# Substitutions in an antibody against a Bradyrhizobium response regulator

The starting design is an antibody Fv modelled against a largely helical face of a response regulator, possibly just one domain of it, from an unclassified Bradyrhizobium. All structures and binding effects here are computational predictions, not measurements.

Target: MEVRHERVDEQWVLLAENDVLLRSHLAQYLRDCGYKVAEAISAYEAITILNRNHPGIEAVISNVEIAGDGFGLSQWLRHNRAGLPILLTGTAQRAADAASQLCRRGSAATASESPDILLRRIQQALANRKAANASGRA

Starting design: VH: QVQLQQSGAELVKPGASVKLSCKASGYNFLLYNIYWVKQRPGQGLEWIGEILPYNGDKNFNEKFKSKATLTVDKSSSTAYMQLSSLTSEDSAVYYCTRGNYFDYWGQGTLVTVSA VL: DIQMTQSPASLSVSVGETVTITCRASENIGNELAWYQQKQGKSPQLLVYAASKLADGVPSRFSGSGSGTQYSLKINSLQSEDFGSYYCQHKGGDTVTFGGGTKLEIK

Numbering is sequential along the heavy chain (HC), light chain (LC) and target. HC L30, L31 and Y54 gather around target Y44, while HC N55 and N33 hydrogen-bond to target T48 and N51. HC Y32, N100 and Y101 engage the target between W76 and A82, and LC Y49 and K53 rest against target A82. Each step is compared with the working design, the best so far.

## HC Y101R + LC Y49T

HC Y101 lies against target H79, N80 and A82, hydrogen-bonding to the A82 backbone; LC Y49 also touches A82. What happens with arginine and threonine in their places?

Predicted affinity decreases sharply, and the starting design stays. No reliable pose emerges. Losing both rings around target A82 may be responsible, though their effects cannot be separated.

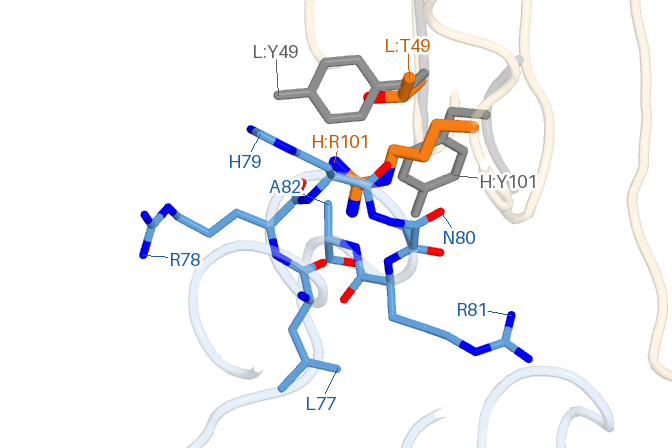
HC Y101R + LC Y49T laid onto the earlier pose near target H79, N80 and A82, with old side chains gray, new ones orange and target residues blue. Only one of the repeated predictions is pictured each time, with dashes for its possible hydrogen bonds; the text goes by what most predictions agree on, which may be fewer bonds.

## HC Y54K

HC Y54, in CDR-H2, packs against target Y44. Can lysine do that job?

This substitution is predicted to be very harmful and is dropped. The complex cannot be modelled confidently, probably because a flexible, charged chain replaces a broad aromatic surface.

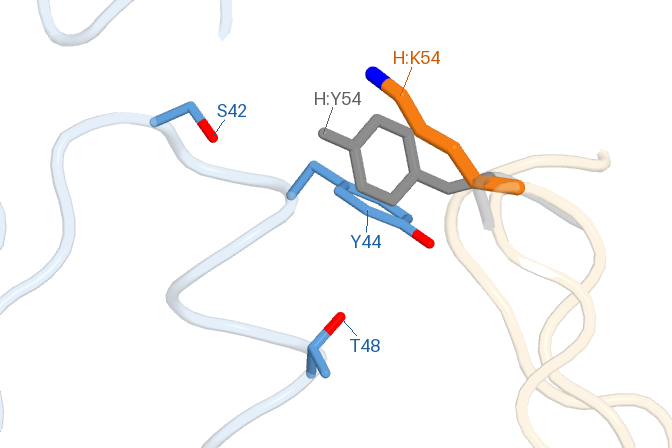
HC Y54K beside target S42, Y44 and T48.

## HC L52F + LC E32R

HC L52 only grazes target T48 and N51, and LC E32 makes no lasting contact. How does the design respond to a ring and a charge reversal?

It becomes a better predicted binder, and both substitutions enter the working design. HC F52 packs against target I47 and T48, although HC N100 loses its hydrogen bond to target N51. LC R32 finds no steady partner, so fuller packing by the ring is the likelier explanation.

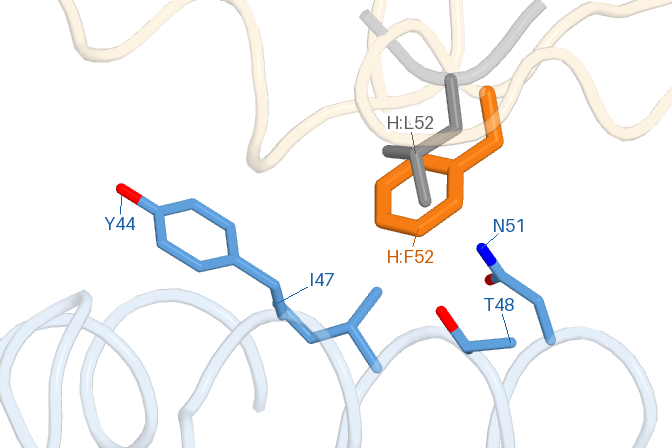
HC L52F with target Y44, I47, T48 and N51.

## HC L30R + HC G99L

HC L30 leans on target Y44, while HC G99 in CDR-H3 brushes target N80. What do arginine and leucine bring?

The pair is predicted to be strongly harmful and is discarded. With no trustworthy pose, the cause is uncertain: arginine may suit the target ring poorly, or leucine may crowd the loop.

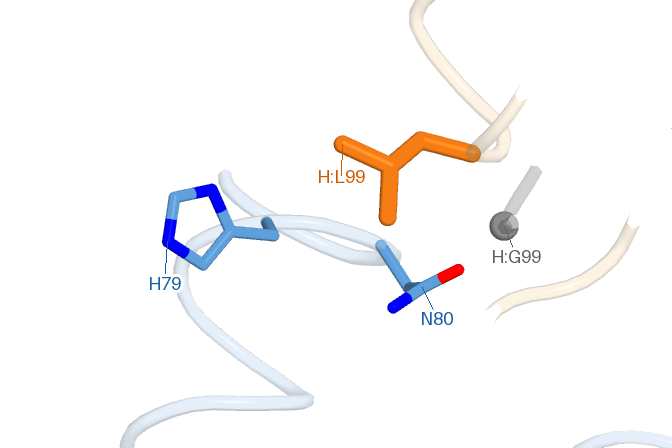
HC G99L near target H79 and N80.

## HC L30M + HC Y32G

HC L30 touches target Y44; HC Y32 packs against target W76 and hydrogen-bonds to H79. How do methionine and glycine fare in CDR-H1?

Predicted affinity decreases steeply, so neither is kept. No convincing pose is found. Glycine removes both ring and hydroxyl, making it the stronger suspect, though methionine is not tested alone.

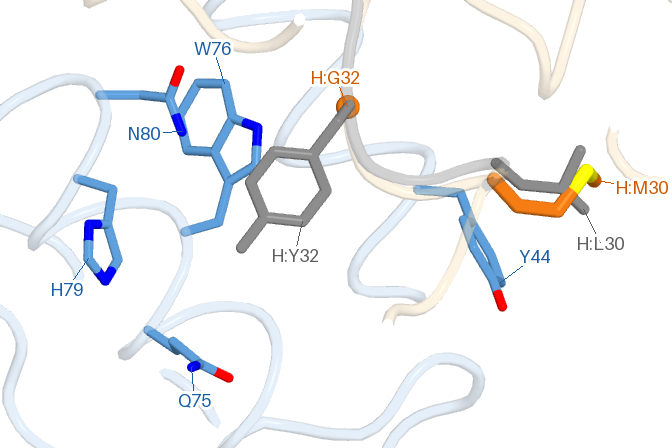
HC L30M + HC Y32G with target Y44, W76, H79 and N80.

## HC Y32V + LC Y49E

HC Y32 meets target W76 and H79, and LC Y49, a framework residue, meets target A82. Will valine and glutamate serve?

The variant is a far poorer predicted binder and is set aside. Its placement is unresolved. Valine lacks tyrosine's reach and hydrogen bond, and glutamate would put charge against a methyl group; either could matter.

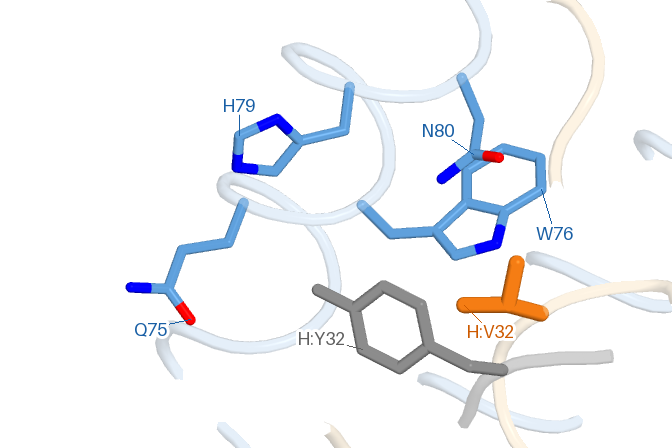
HC Y32V near target Q75, W76, H79 and N80.

## HC R98S + LC Y49S

HC R98 makes only glancing contact with target H79, while LC Y49 covers target A82. What follows when both shrink to serine?

Predicted affinity decreases greatly, leaving the working design unchanged. There is no dependable pose. Every variant replacing LC Y49 has fared badly, but each carries another substitution, so its importance remains an inference.

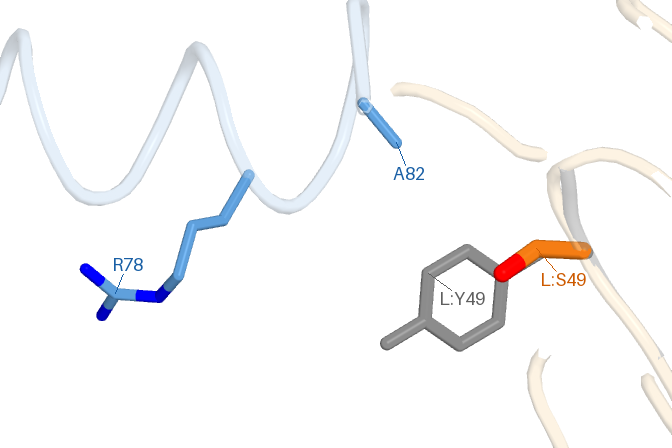
LC Y49S laid onto the earlier pose beside target R78 and A82.

## HC R98Q

Given its slight contact with target H79, what happens when HC R98 alone becomes glutamine?

The change is predicted to be very harmful and is rejected. HC Q98 has no steady target contact, and HC Y32 loses its hydrogen bond to target H79. Arginine may therefore hold neighboring side chains in position, a role serine could also have failed to fill.

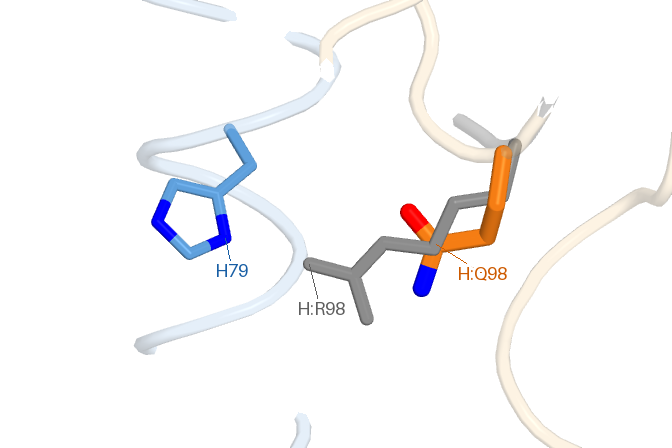
HC R98Q beside target H79.

## HC L31M + HC D57E

HC L31 packs against target A43, Y44 and I47, and its backbone hydrogen-bonds to W76. HC D57 forms a salt bridge with target R52. What does lengthening both side chains do?

Predicted affinity increases, and both are carried forward. HC M31 gives up target A43 but adds packing on G72 and W76, keeping its other contacts. HC E57 preserves the salt bridge, and HC Y32 gains packing on target H79 and N80. Flexible methionine plausibly fits better between the helices, though glutamate may share the credit.

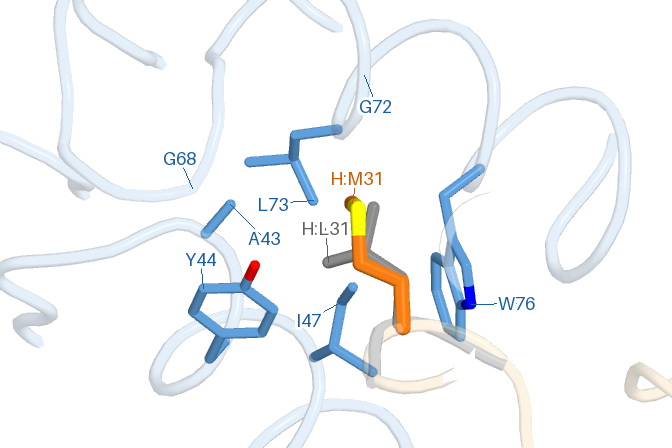
HC L31M among target A43, Y44, I47, G72 and W76.

## HC F52N + HC G99R

HC F52 covers target I47 and T48, and HC G99 just reaches target N80. How are asparagine and arginine received?

This is a much poorer predicted binder, and it goes no further. The model settles on no clear pose. Asparagine offers little nonpolar surface to target I47, while arginine, like leucine earlier, may overfill the glycine's space.

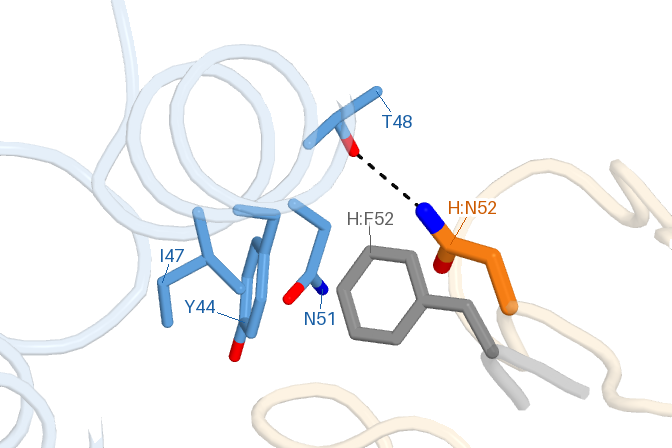
HC F52N with target Y44, I47, T48 and N51.

## LC G92D

LC G92, in CDR-L3, skims target N53. Does an acidic side chain make a difference?

It is predicted to be harmless but brings no clear gain, so glycine stays. Aspartate also only skims target N53, suggesting that this position is peripheral.

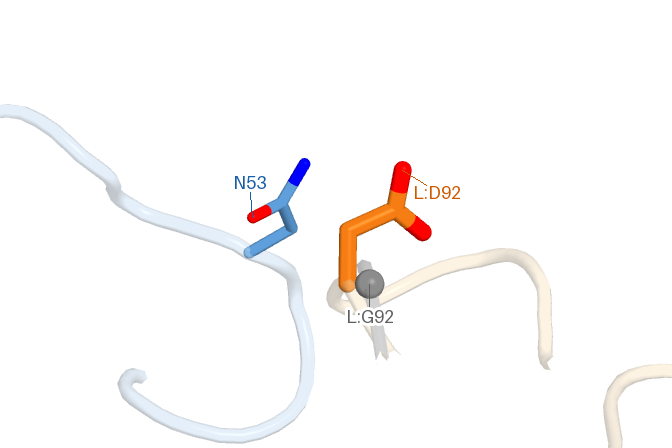
LC G92D beside target N53.

## LC R32E

LC R32 now sits close to target R81, another positive residue. What does restoring the original glutamate do?

The reversal is predicted to be helpful and joins the working design. LC E32 makes no steady contact, and HC Y32 loses its packing on target H79. The gain probably comes from relieving repulsion, which also suggests that HC L52F drove the earlier improvement.

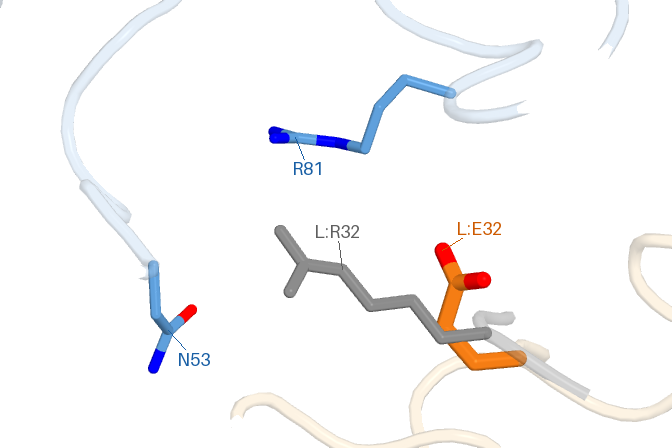
LC R32E near target N53 and R81.

## HC F52L + LC K53F

HC F52 packs against target I47 and T48, and LC K53 against target A82. What if leucine returns and the lysine becomes aromatic?

Predicted affinity decreases, and neither substitution is retained. HC L52 merely brushes target I47, T48 and N51, while LC F53 has no lasting contact. HC N100 regains its hydrogen bond to target N51 but loses one to the N80 backbone. Thinner packing at both sites is the likely cost.

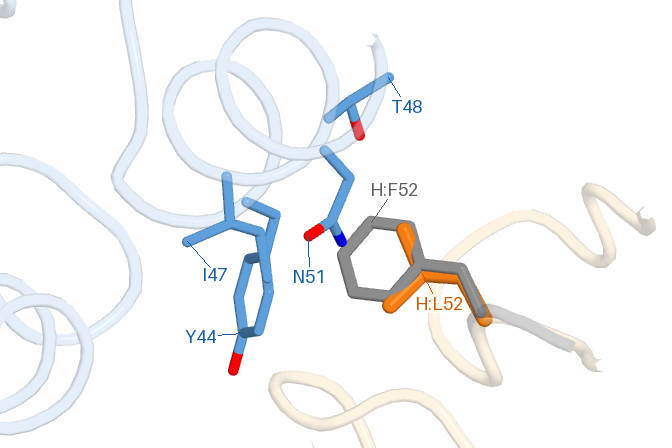
HC F52L with target Y44, I47, T48 and N51.

## HC G99A + HC Y101F

HC G99 grazes target N80. HC Y101 packs against target H79, N80 and A82 and hydrogen-bonds to the A82 backbone. What comes of adding a methyl and removing a hydroxyl?

Predicted affinity is essentially unchanged, so the working design stands. HC A99 lightly touches target H79 and N80. HC F101 keeps the packing without the hydrogen bond, while HC Y32 loses its packing on target N80. The ring seems to matter more than its hydroxyl, unless alanine offsets a loss.

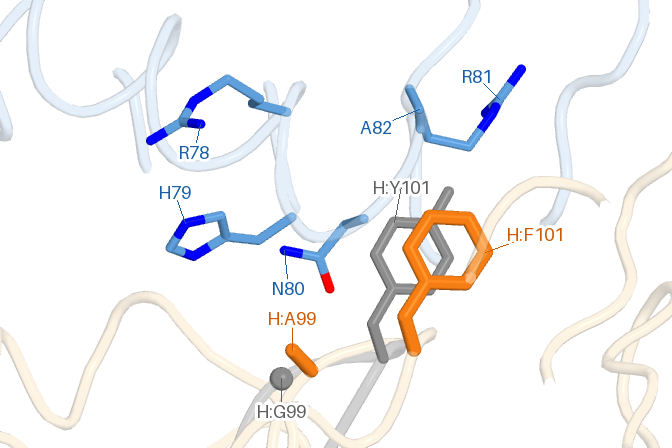
HC G99A + HC Y101F with target H79, N80 and A82.

## What this target wants

The best design carries HC L31M + HC L52F + HC D57E. It is a far better predicted binder than the start, with a confidently modelled interface.

Final design: VH: QVQLQQSGAELVKPGASVKLSCKASGYNFLMYNIYWVKQRPGQGLEWIGEIFPYNGEKNFNEKFKSKATLTVDKSSSTAYMQLSSLTSEDSAVYYCTRGNYFDYWGQGTLVTVSA VL: DIQMTQSPASLSVSVGETVTITCRASENIGNELAWYQQKQGKSPQLLVYAASKLADGVPSRFSGSGSGTQYSLKINSLQSEDFGSYYCQHKGGDTVTFGGGTKLEIK

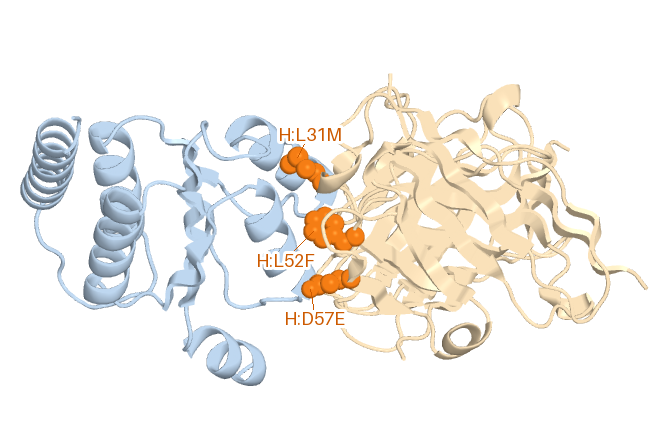
The final complex, with the target pale blue, the binder pale orange and side chains that differ from the start as orange spheres.

The predictions favor broad nonpolar cover for the helix bearing target Y44, I47 and T48: aromatic rings at HC 52 and 54, leucine at HC 30, and methionine at HC 31 reaching across to target W76. Polar partners complete this side, with HC N28, N33 and N55 hydrogen-bonding to target Y44, N51 and T48, respectively, and an acid at HC 57 pairing with target R52.

From target W76 to A82, they favor tyrosine at HC 32, a ring at HC 101, HC N100 bonding to target N80, and HC R98 as apparent support. LC Y49 and K53 are best kept against target A82, though the evidence comes from paired substitutions.

The models argue against trading interface rings for small or charged side chains, placing positive charge at LC 32 near target R81 and, less certainly, putting anything much larger than alanine at HC 99.